An aspartate on a loop offers a negative charge beside a patch of valines and alanines on the target, the L25 domain of a bacterial large ribosomal subunit protein bL25. The binder is a nanobody of 113 residues. Every structure and every effect on binding described here comes from computation, with nothing measured.

Target sequence: MAESTIIKLNAKERETDKNPRQIRAQGFIPATVYGKGMDSKNVQICAHEFEMSTRNNRDAVFELNVGSEKYNVVIQELQKNYSTNQVLNIEFKLA

Starting nanobody: DVQLVESGGGLVQPGGSLRLSCAASESIFGLRYIAWYRQGPGEQRELVAVIFTTDAKYYADSVKGRFTISRDNAKNMVYLLMSNLRPEDTAVYYCNRSVDSPWGQGTQVTVSS

A model of the two together, with the target as the first chain:
Amino acid sequence: MAESTIIKLNAKERETDKNPRQIRAQGFIPATVYGKGMDSKNVQICAHEFEMSTRNNRDAVFELNVGSEKYNVVIQELQKNYSTNQVLNIEFKLA
Amino acid sequence: DVQLVESGGGLVQPGGSLRLSCAASESIFGLRYIAWYRQGPGEQRELVAVIFTTDAKYYADSVKGRFTISRDNAKNMVYLLMSNLRPEDTAVYYCNRSVDSPWGQGTQVTVSS
Repeated sequence: MAESTIIKLNAKERETDKNPRQIRAQGFIPATVYGKGMDSKNVQICAHEFEMSTRNNRDAVFELNVGSEKYNVVIQELQKNYSTNQVLNIEFKLA
Repeated sequence: DVQLVESGGGLVQPGGSLRLSCAASESIFGLRYIAWYRQGPGEQRELVAVIFTTDAKYYADSVKGRFTISRDNAKNMVYLLMSNLRPEDTAVYYCNRSVDSPWGQGTQVTVSS
């Protein structure tokens, strides 16, 4: 069987009444989804789900579920606080 | 920019096999990943498989278990081995480094009895 690396993540639209620090305090990572053929979307994903899913490898195609829509994406950029090892922001680009 | 040229398509019967090739004009180590896409008649282009420089791989559900992506770094080649082909696999196949990069000519795969 062919080995395949796919990571399924649930995302929700970014809460507009909170700044990114407040979003992270609630256990989420602010993220953006973009690419040719779509408008950029601001979302947030559960930090624990992300960390558990990527503990061994971040080179993967992610299936992001945003409401009823699914996107196949790769991590284009990941910003991290190296003092705390906390993921601060993720840019997902359509694959 | 790296040029990617597809080849290896053809006419094959259901259940048959083909190996597609993606030839790069320079080292593929400079590309984080290379992907195969396909576009069937009247359909949108869809992602089929991805190979990363770390050798991590992804396959669409529709081809998982039948297709194998691989690379030969010495030859700057990426391959897509297609087995147990079905009529619904009929499409023009493209390799590319992202959906934002210019598309090549592609290679036609036709699965017909």

Numbering runs sequentially along each chain, without an antibody numbering scheme. Each mutant is made from, and compared with, the parent: the leading design at that point. Mutations are always in the nanobody.

What happens with serine in place of Arg32 and tryptophan in place of Tyr58? Arg32, in CDR1, forms a salt bridge with the target's Asp59 and a hydrogen bond to its Ile75 backbone, while Tyr58, in CDR2, rests on the target's Ile6 and Val61. Predicted affinity is lower, and the mutant has no reliable placement. Serine cannot replace the salt bridge, but the bulkier tryptophan could also be responsible.

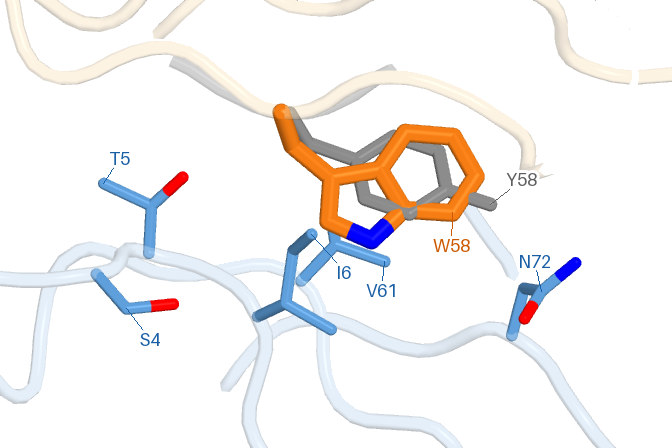
Tryptophan replaces Tyr58 near target Ile6 and Val61, with the old side chain gray, the new one orange and target residues blue. These views use one predicted model apiece and draw its polar contacts as dashes; a bond that most other predictions lack is treated as absent in the text.

How does asparagine in place of Ala56 fare? This CDR2 alanine only grazes the target's Thr5, Asn57 and Asp59. The modelled interface improves, and the mutant becomes the parent. Asn56 hydrogen-bonds to the backbone of target Asp59, probably making use of space that a methyl group leaves empty.

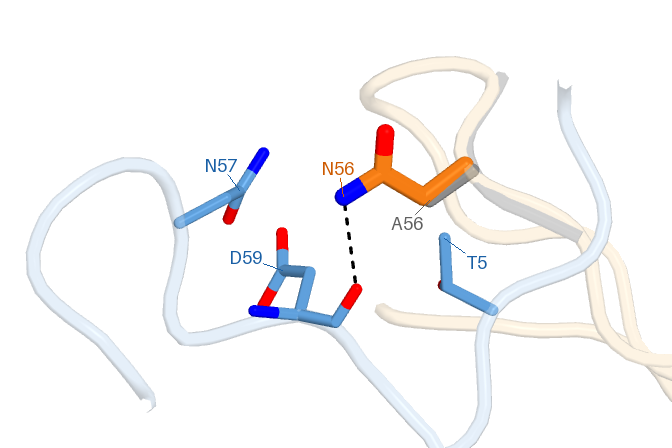
Asparagine replaces Ala56 beside target Thr5, Asn57 and Asp59.

What about glutamate in place of Phe52, with alanine in place of Tyr59? Both lie in CDR2. Phe52 covers the target's Asp59, Ala60, Val61 and Val74, and Tyr59 touches target Ser4 and bonds to it through its own backbone. Predicted binding is sharply reduced, with no dependable model of the complex. A carboxylate likely suits neither a nonpolar patch nor a neighbouring aspartate, though the two mutations cannot be separated.

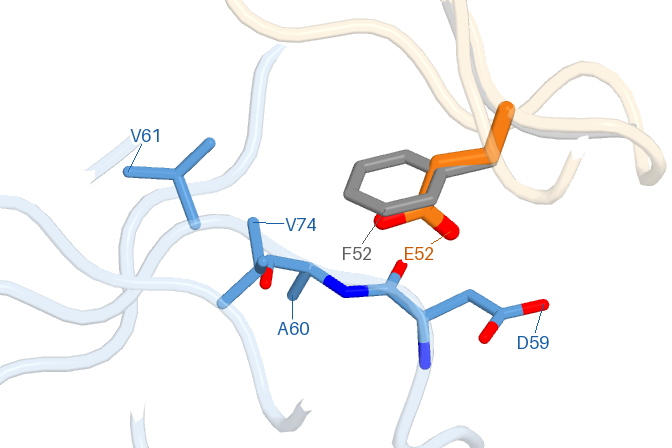
Glutamate replaces Phe52 near target Asp59, Ala60, Val61 and Val74, with the mutant overlaid on the parent's pose.

What does isoleucine in place of Val50 do? This CDR2 valine sits against the target's Val61. The mutant is a poorer predicted binder. Ile50 still meets that valine, and the nanobody's Lys57 now reaches target Ala2, but Phe52 loses touch with target Val61. The extra carbon may crowd an already snug spot.

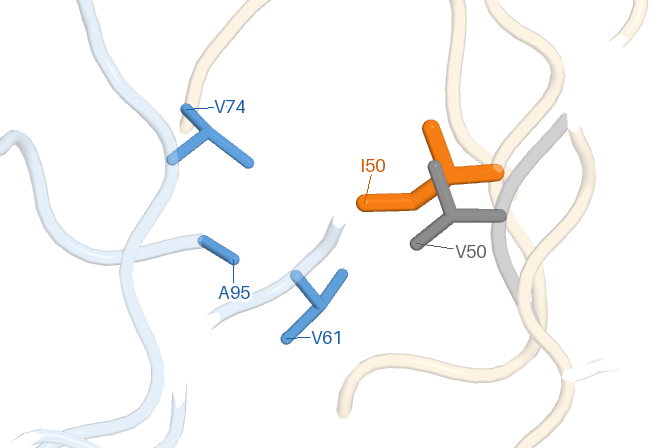
Isoleucine replaces Val50 near target Val61, Val74 and Ala95.

How does the target receive lysine in place of Phe52? The ring lies across its Asp59, Ala60, Val61 and Val74. Predicted affinity decreases steeply, and no trustworthy arrangement emerges. Since this mutation comes alone, it suggests that broad nonpolar coverage matters more here than an opposite charge near the aspartate.

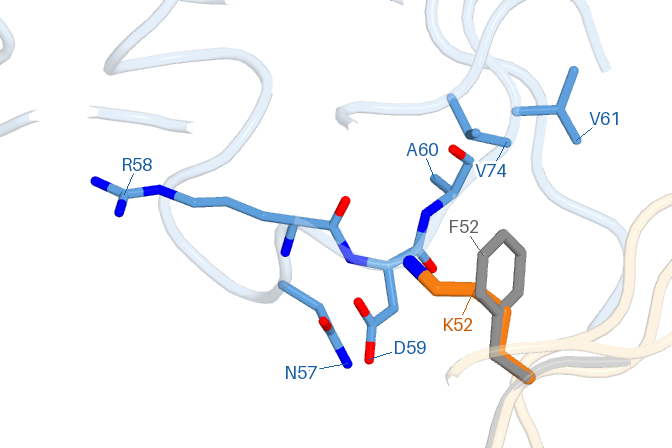
Lysine replaces Phe52 near target Asp59, Ala60, Val61 and Val74, with the mutant superimposed on the parent's pose.

What follows from serine in place of Thr54? The CDR2 threonine hydrogen-bonds to the target's Asp59. Predicted binding is essentially unchanged, so the parent stays. Ser54 keeps the bond and nestles against the aspartate, and the nanobody's Asp100 picks up target Gly35. With the hydroxyl preserved, threonine's methyl appears dispensable.

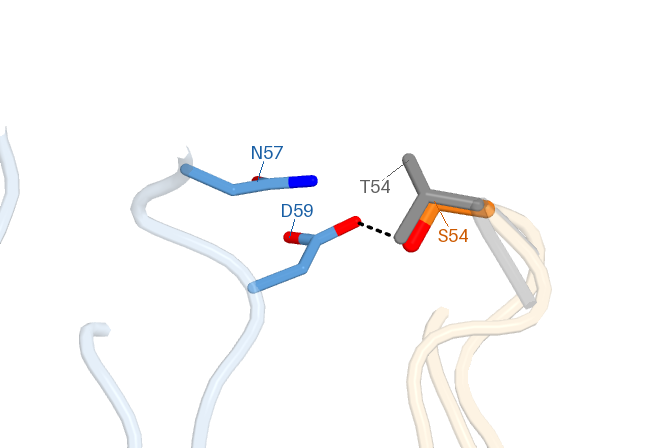
Serine replaces Thr54 next to target Asn57 and Asp59.

And isoleucine in place of Phe52, together with serine in place of Tyr59? Phe52 spans the target's patch around Val61 and Val74, while Tyr59 adjoins target Ser4. The modelled interface deteriorates badly, leaving the binder's position uncertain. Isoleucine is hydrophobic but may be too small to stand in for a flat ring; losing the tyrosine could matter as well.

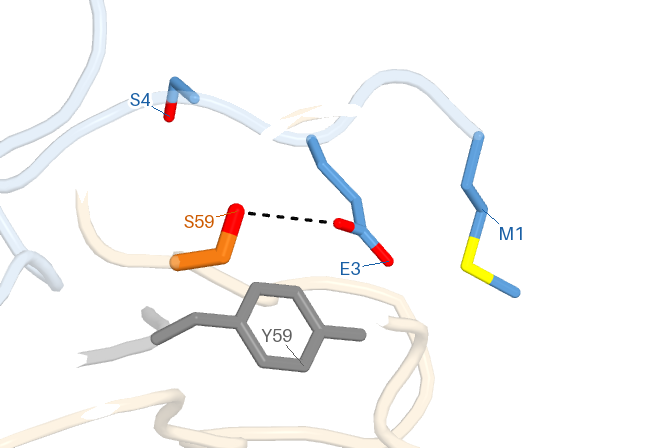
Serine replaces Tyr59 near target Met1, Glu3 and Ser4.

What comes of tryptophan in place of Phe52 and glutamine in place of Tyr58? The old rings share the target's Val61, with Phe52 also on its Asp59, Ala60 and Val74, and Tyr58 on its Ile6. Predicted affinity is much higher, and this mutant takes over as parent.

Trp52 lies on target Asp59, Ala60 and Val74. Gln58 touches target Ala60 and Val61 and hydrogen-bonds to the valine's backbone. The nanobody's framework Leu47 gains target Val61 and Asn72, and its Asn56 switches its bond to the backbone of target Ala2. Its Thr54 and Tyr59 lose their bonds to target Asp59 and Ser4. A broader ring and a slimmer polar neighbour may let the surfaces settle together differently, but neither mutation can claim the gain alone.

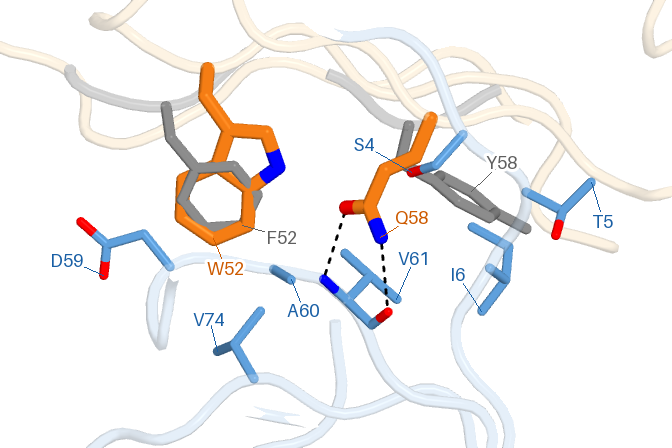
Tryptophan replaces Phe52 and glutamine replaces Tyr58, facing target Ile6, Asp59, Ala60, Val61 and Val74.

Where do aspartate in place of Asn56 and valine in place of Lys57 lead? Asn56 bonds to the backbone of target Ala2. Lys57, also in CDR2, pairs backbone to backbone with the target's Ala2 and Ser4 and touches its Glu3. Predicted affinity stays about level, and the parent is kept. The new residues retain these interactions, with Asp56 also resting on target Ala2. Main-chain pairing needs no lysine charge, which may explain the tolerance.

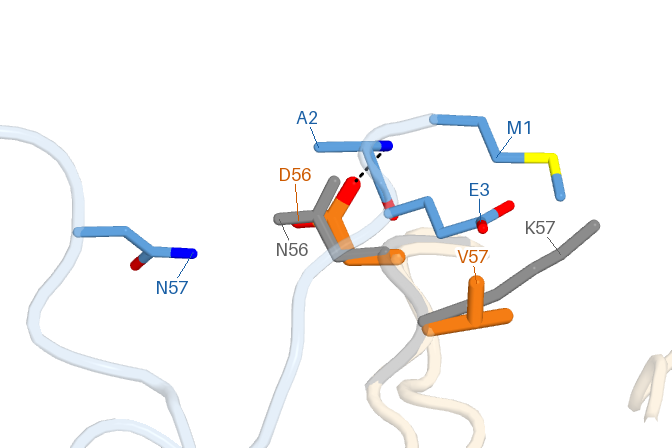
Aspartate replaces Asn56 and valine replaces Lys57 near target Ala2, Glu3 and Asn57.

What is the effect of tryptophan in place of Arg32 and leucine in place of Gln58? Arg32 engages the target's Asp59 and Ile75 backbone, and Gln58 lies by its Ala60 and bonds to its Val61 backbone. This is a far poorer predicted binder, without a credible bound position. Neither new side chain is likely to reproduce the old polar links, and either loss could be responsible.

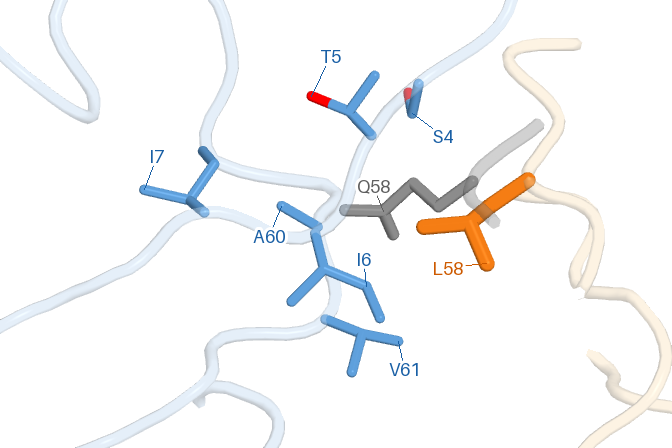
Leucine replaces Gln58 near target Ile6, Ala60 and Val61.

How about isoleucine in place of Tyr33? This CDR1 tyrosine leans on the target's Val74. Predicted affinity decreases. Ile33 merely brushes target Ala95, and the nanobody's Leu47 loses target Val61, although its Arg32 and Asp100 gain contact with target Val74 and Lys36, respectively. The shorter side chain seems unable to span the gap that the ring fills.

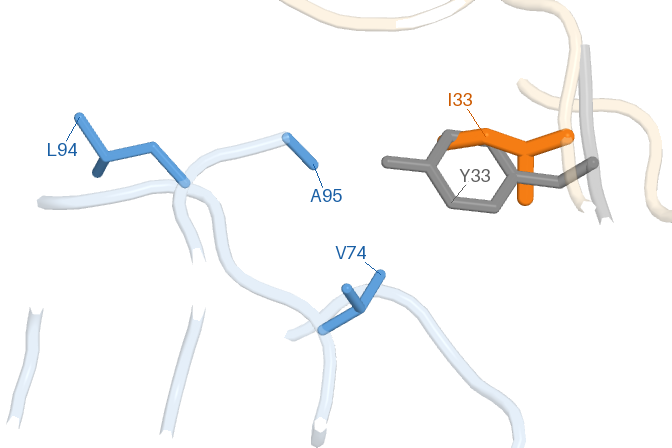
Isoleucine replaces Tyr33 near target Val74, Leu94 and Ala95.

What if there is glycine in place of Tyr33, the residue resting on target Val74? The modelled interface deteriorates severely, and the complex can no longer be placed with confidence. Removing the side chain probably leaves a cavity and may loosen the loop. The trend from tyrosine through isoleucine to glycine points to a need for bulk.

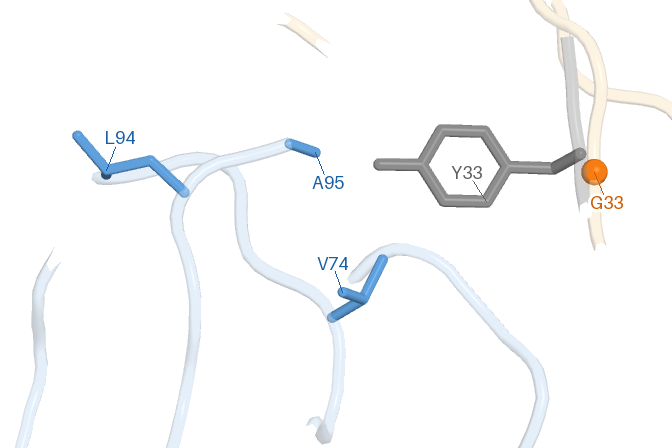
Glycine replaces Tyr33 near target Val74, Leu94 and Ala95.

What does glycine in place of Asp55 bring? The aspartate, in CDR2, touches the target's Met1. Predicted binding hardly moves, and the parent remains. Gly55 only skims target Met1 and Ala2, suggesting that contact with the very tip of the chain is worth little.

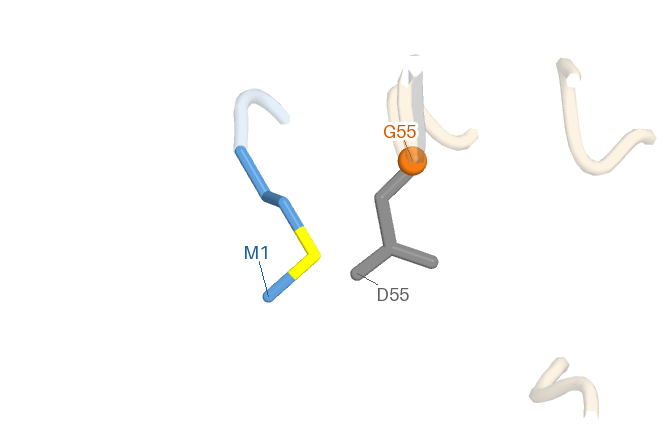
Glycine replaces Asp55 beside target Met1.

How does tryptophan in place of Lys57 turn out? The lysine's backbone pairs with the target's Ala2 and Ser4, and it lies against target Glu3. Predicted binding is reduced. Trp57 keeps only a faint contact with target Ser4, and the nanobody's Asn56 loses its bond to target Ala2, though its Lys64 reaches target Glu3. Valine preserves the pairing, so the large ring probably pushes the backbones apart.

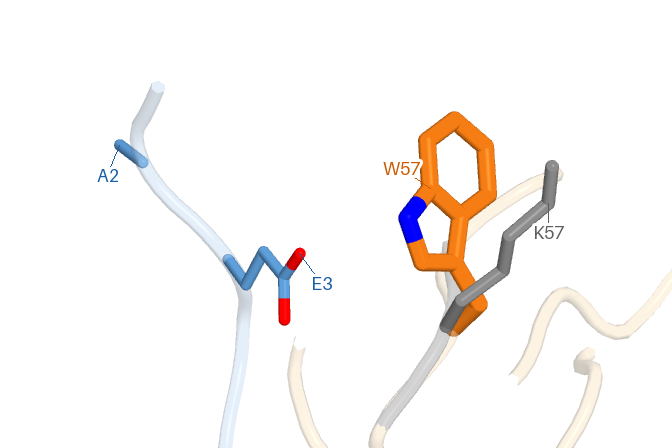
Tryptophan replaces Lys57 near target Ala2 and Glu3.

What happens with glutamine in place of Asp100? This CDR3 aspartate forms a salt bridge with the target's Lys93 and bonds to its Lys36 backbone. Predicted affinity is about the same, so the mutation is not kept. Gln100 touches target Gly35 and Lys93 and bonds to the backbones of target Lys36 and Leu94, while contact with target Ala95 passes from the nanobody's Tyr37 to its Ser98. The added hydrogen bonding may offset the lost salt bridge.

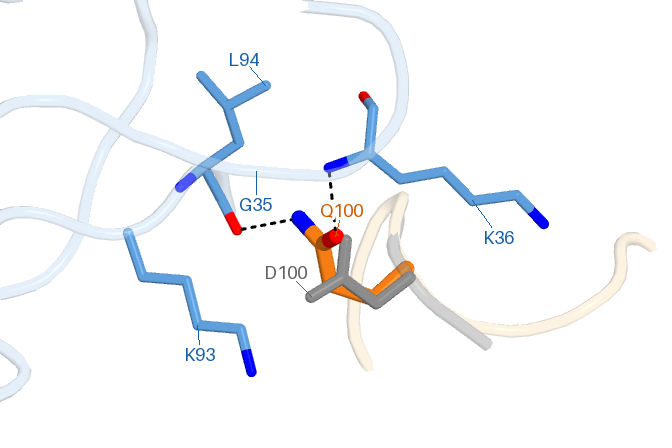
Glutamine replaces Asp100 among target Gly35, Lys36, Lys93 and Leu94.

And arginine in place of Val99? The CDR3 valine contacts Leu94 and Ala95 at the end of the target chain. The modelled interface is neither better nor worse, and the parent stands. Arg99 gives up target Leu94 but touches target Ala95 and bonds to its backbone, apparently an even trade of nonpolar for polar contact.

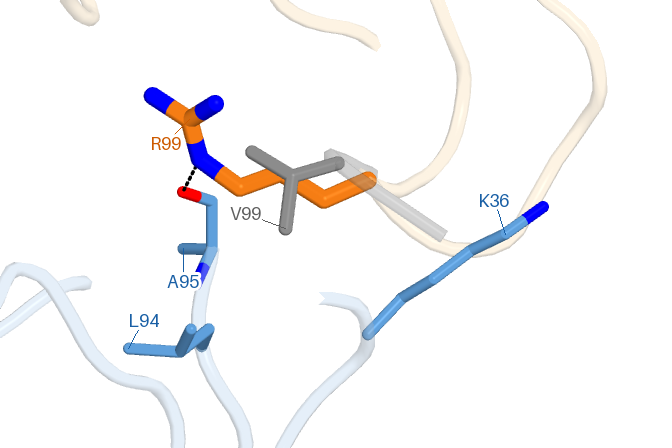
Arginine replaces Val99 near target Lys36, Leu94 and Ala95.

What results from phenylalanine in place of Asn56, which hydrogen-bonds to the backbone of target Ala2? Predicted affinity increases, making this mutant the parent. Phe56 gives up the bond but lies against the target's Ala2, Glu3, Ser4 and Ala60, and the nanobody's Asp100 gains contact with target Lys36. The ring probably fills the space between the target's N-terminal segment and its Ala60 loop more fully than the smaller residues do.

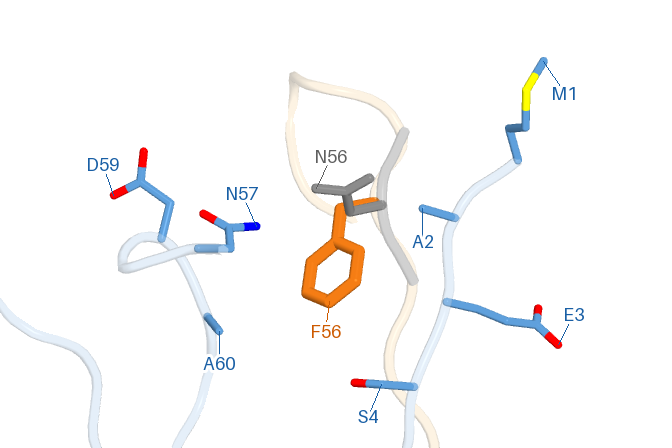
Phenylalanine replaces Asn56 near target Ala2, Glu3, Ser4 and Ala60.

This last mutant, carrying Trp52, Phe56 and Gln58, is the best design overall. Its interface is modelled with confidence, and it is a far better predicted binder than the starting nanobody.

Final nanobody: DVQLVESGGGLVQPGGSLRLSCAASESIFGLRYIAWYRQGPGEQRELVAVIWTTDFKQYADSVKGRFTISRDNAKNMVYLLMSNLRPEDTAVYYCNRSVDSPWGQGTQVTVSS

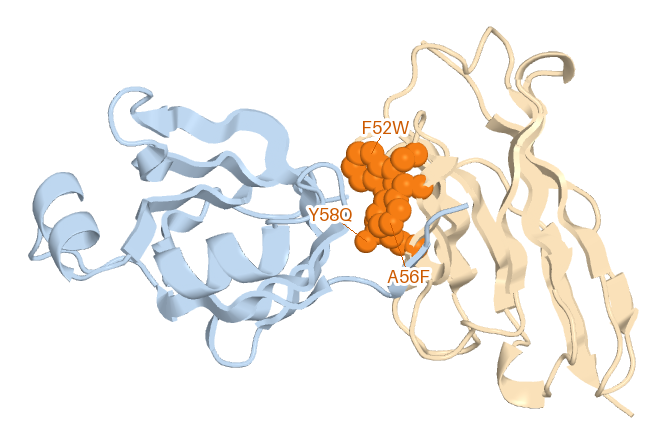
The final complex, with the target pale blue, the binder pale orange and the side chains that differ from the start as orange spheres.

The predictions favor a binder that covers the target's Asp59, Ala60, Val61 and Val74 with aromatic side chains: tryptophan at nanobody position 52 and tyrosine at 33, supported by Leu47 and a compact Val50. They favor phenylalanine at 56, against the target's N-terminal segment, and, alongside Trp52, glutamine at 58 to bond with the backbone of target Val61. The nanobody's Arg32, paired with target Asp59, seems worth keeping, though it is never changed alone. Its residues 57 and 59 pair with the target's backbone from Ala2 to Ile6, so they need side chains that let the main chains meet.

Nanobody positions 54, 55, 99 and 100 tolerate the substitutions tried. The changes to avoid, on these predictions, are a charged or nonaromatic residue at 52, a smaller one at 33, extra bulk at 50 and a large ring at 57.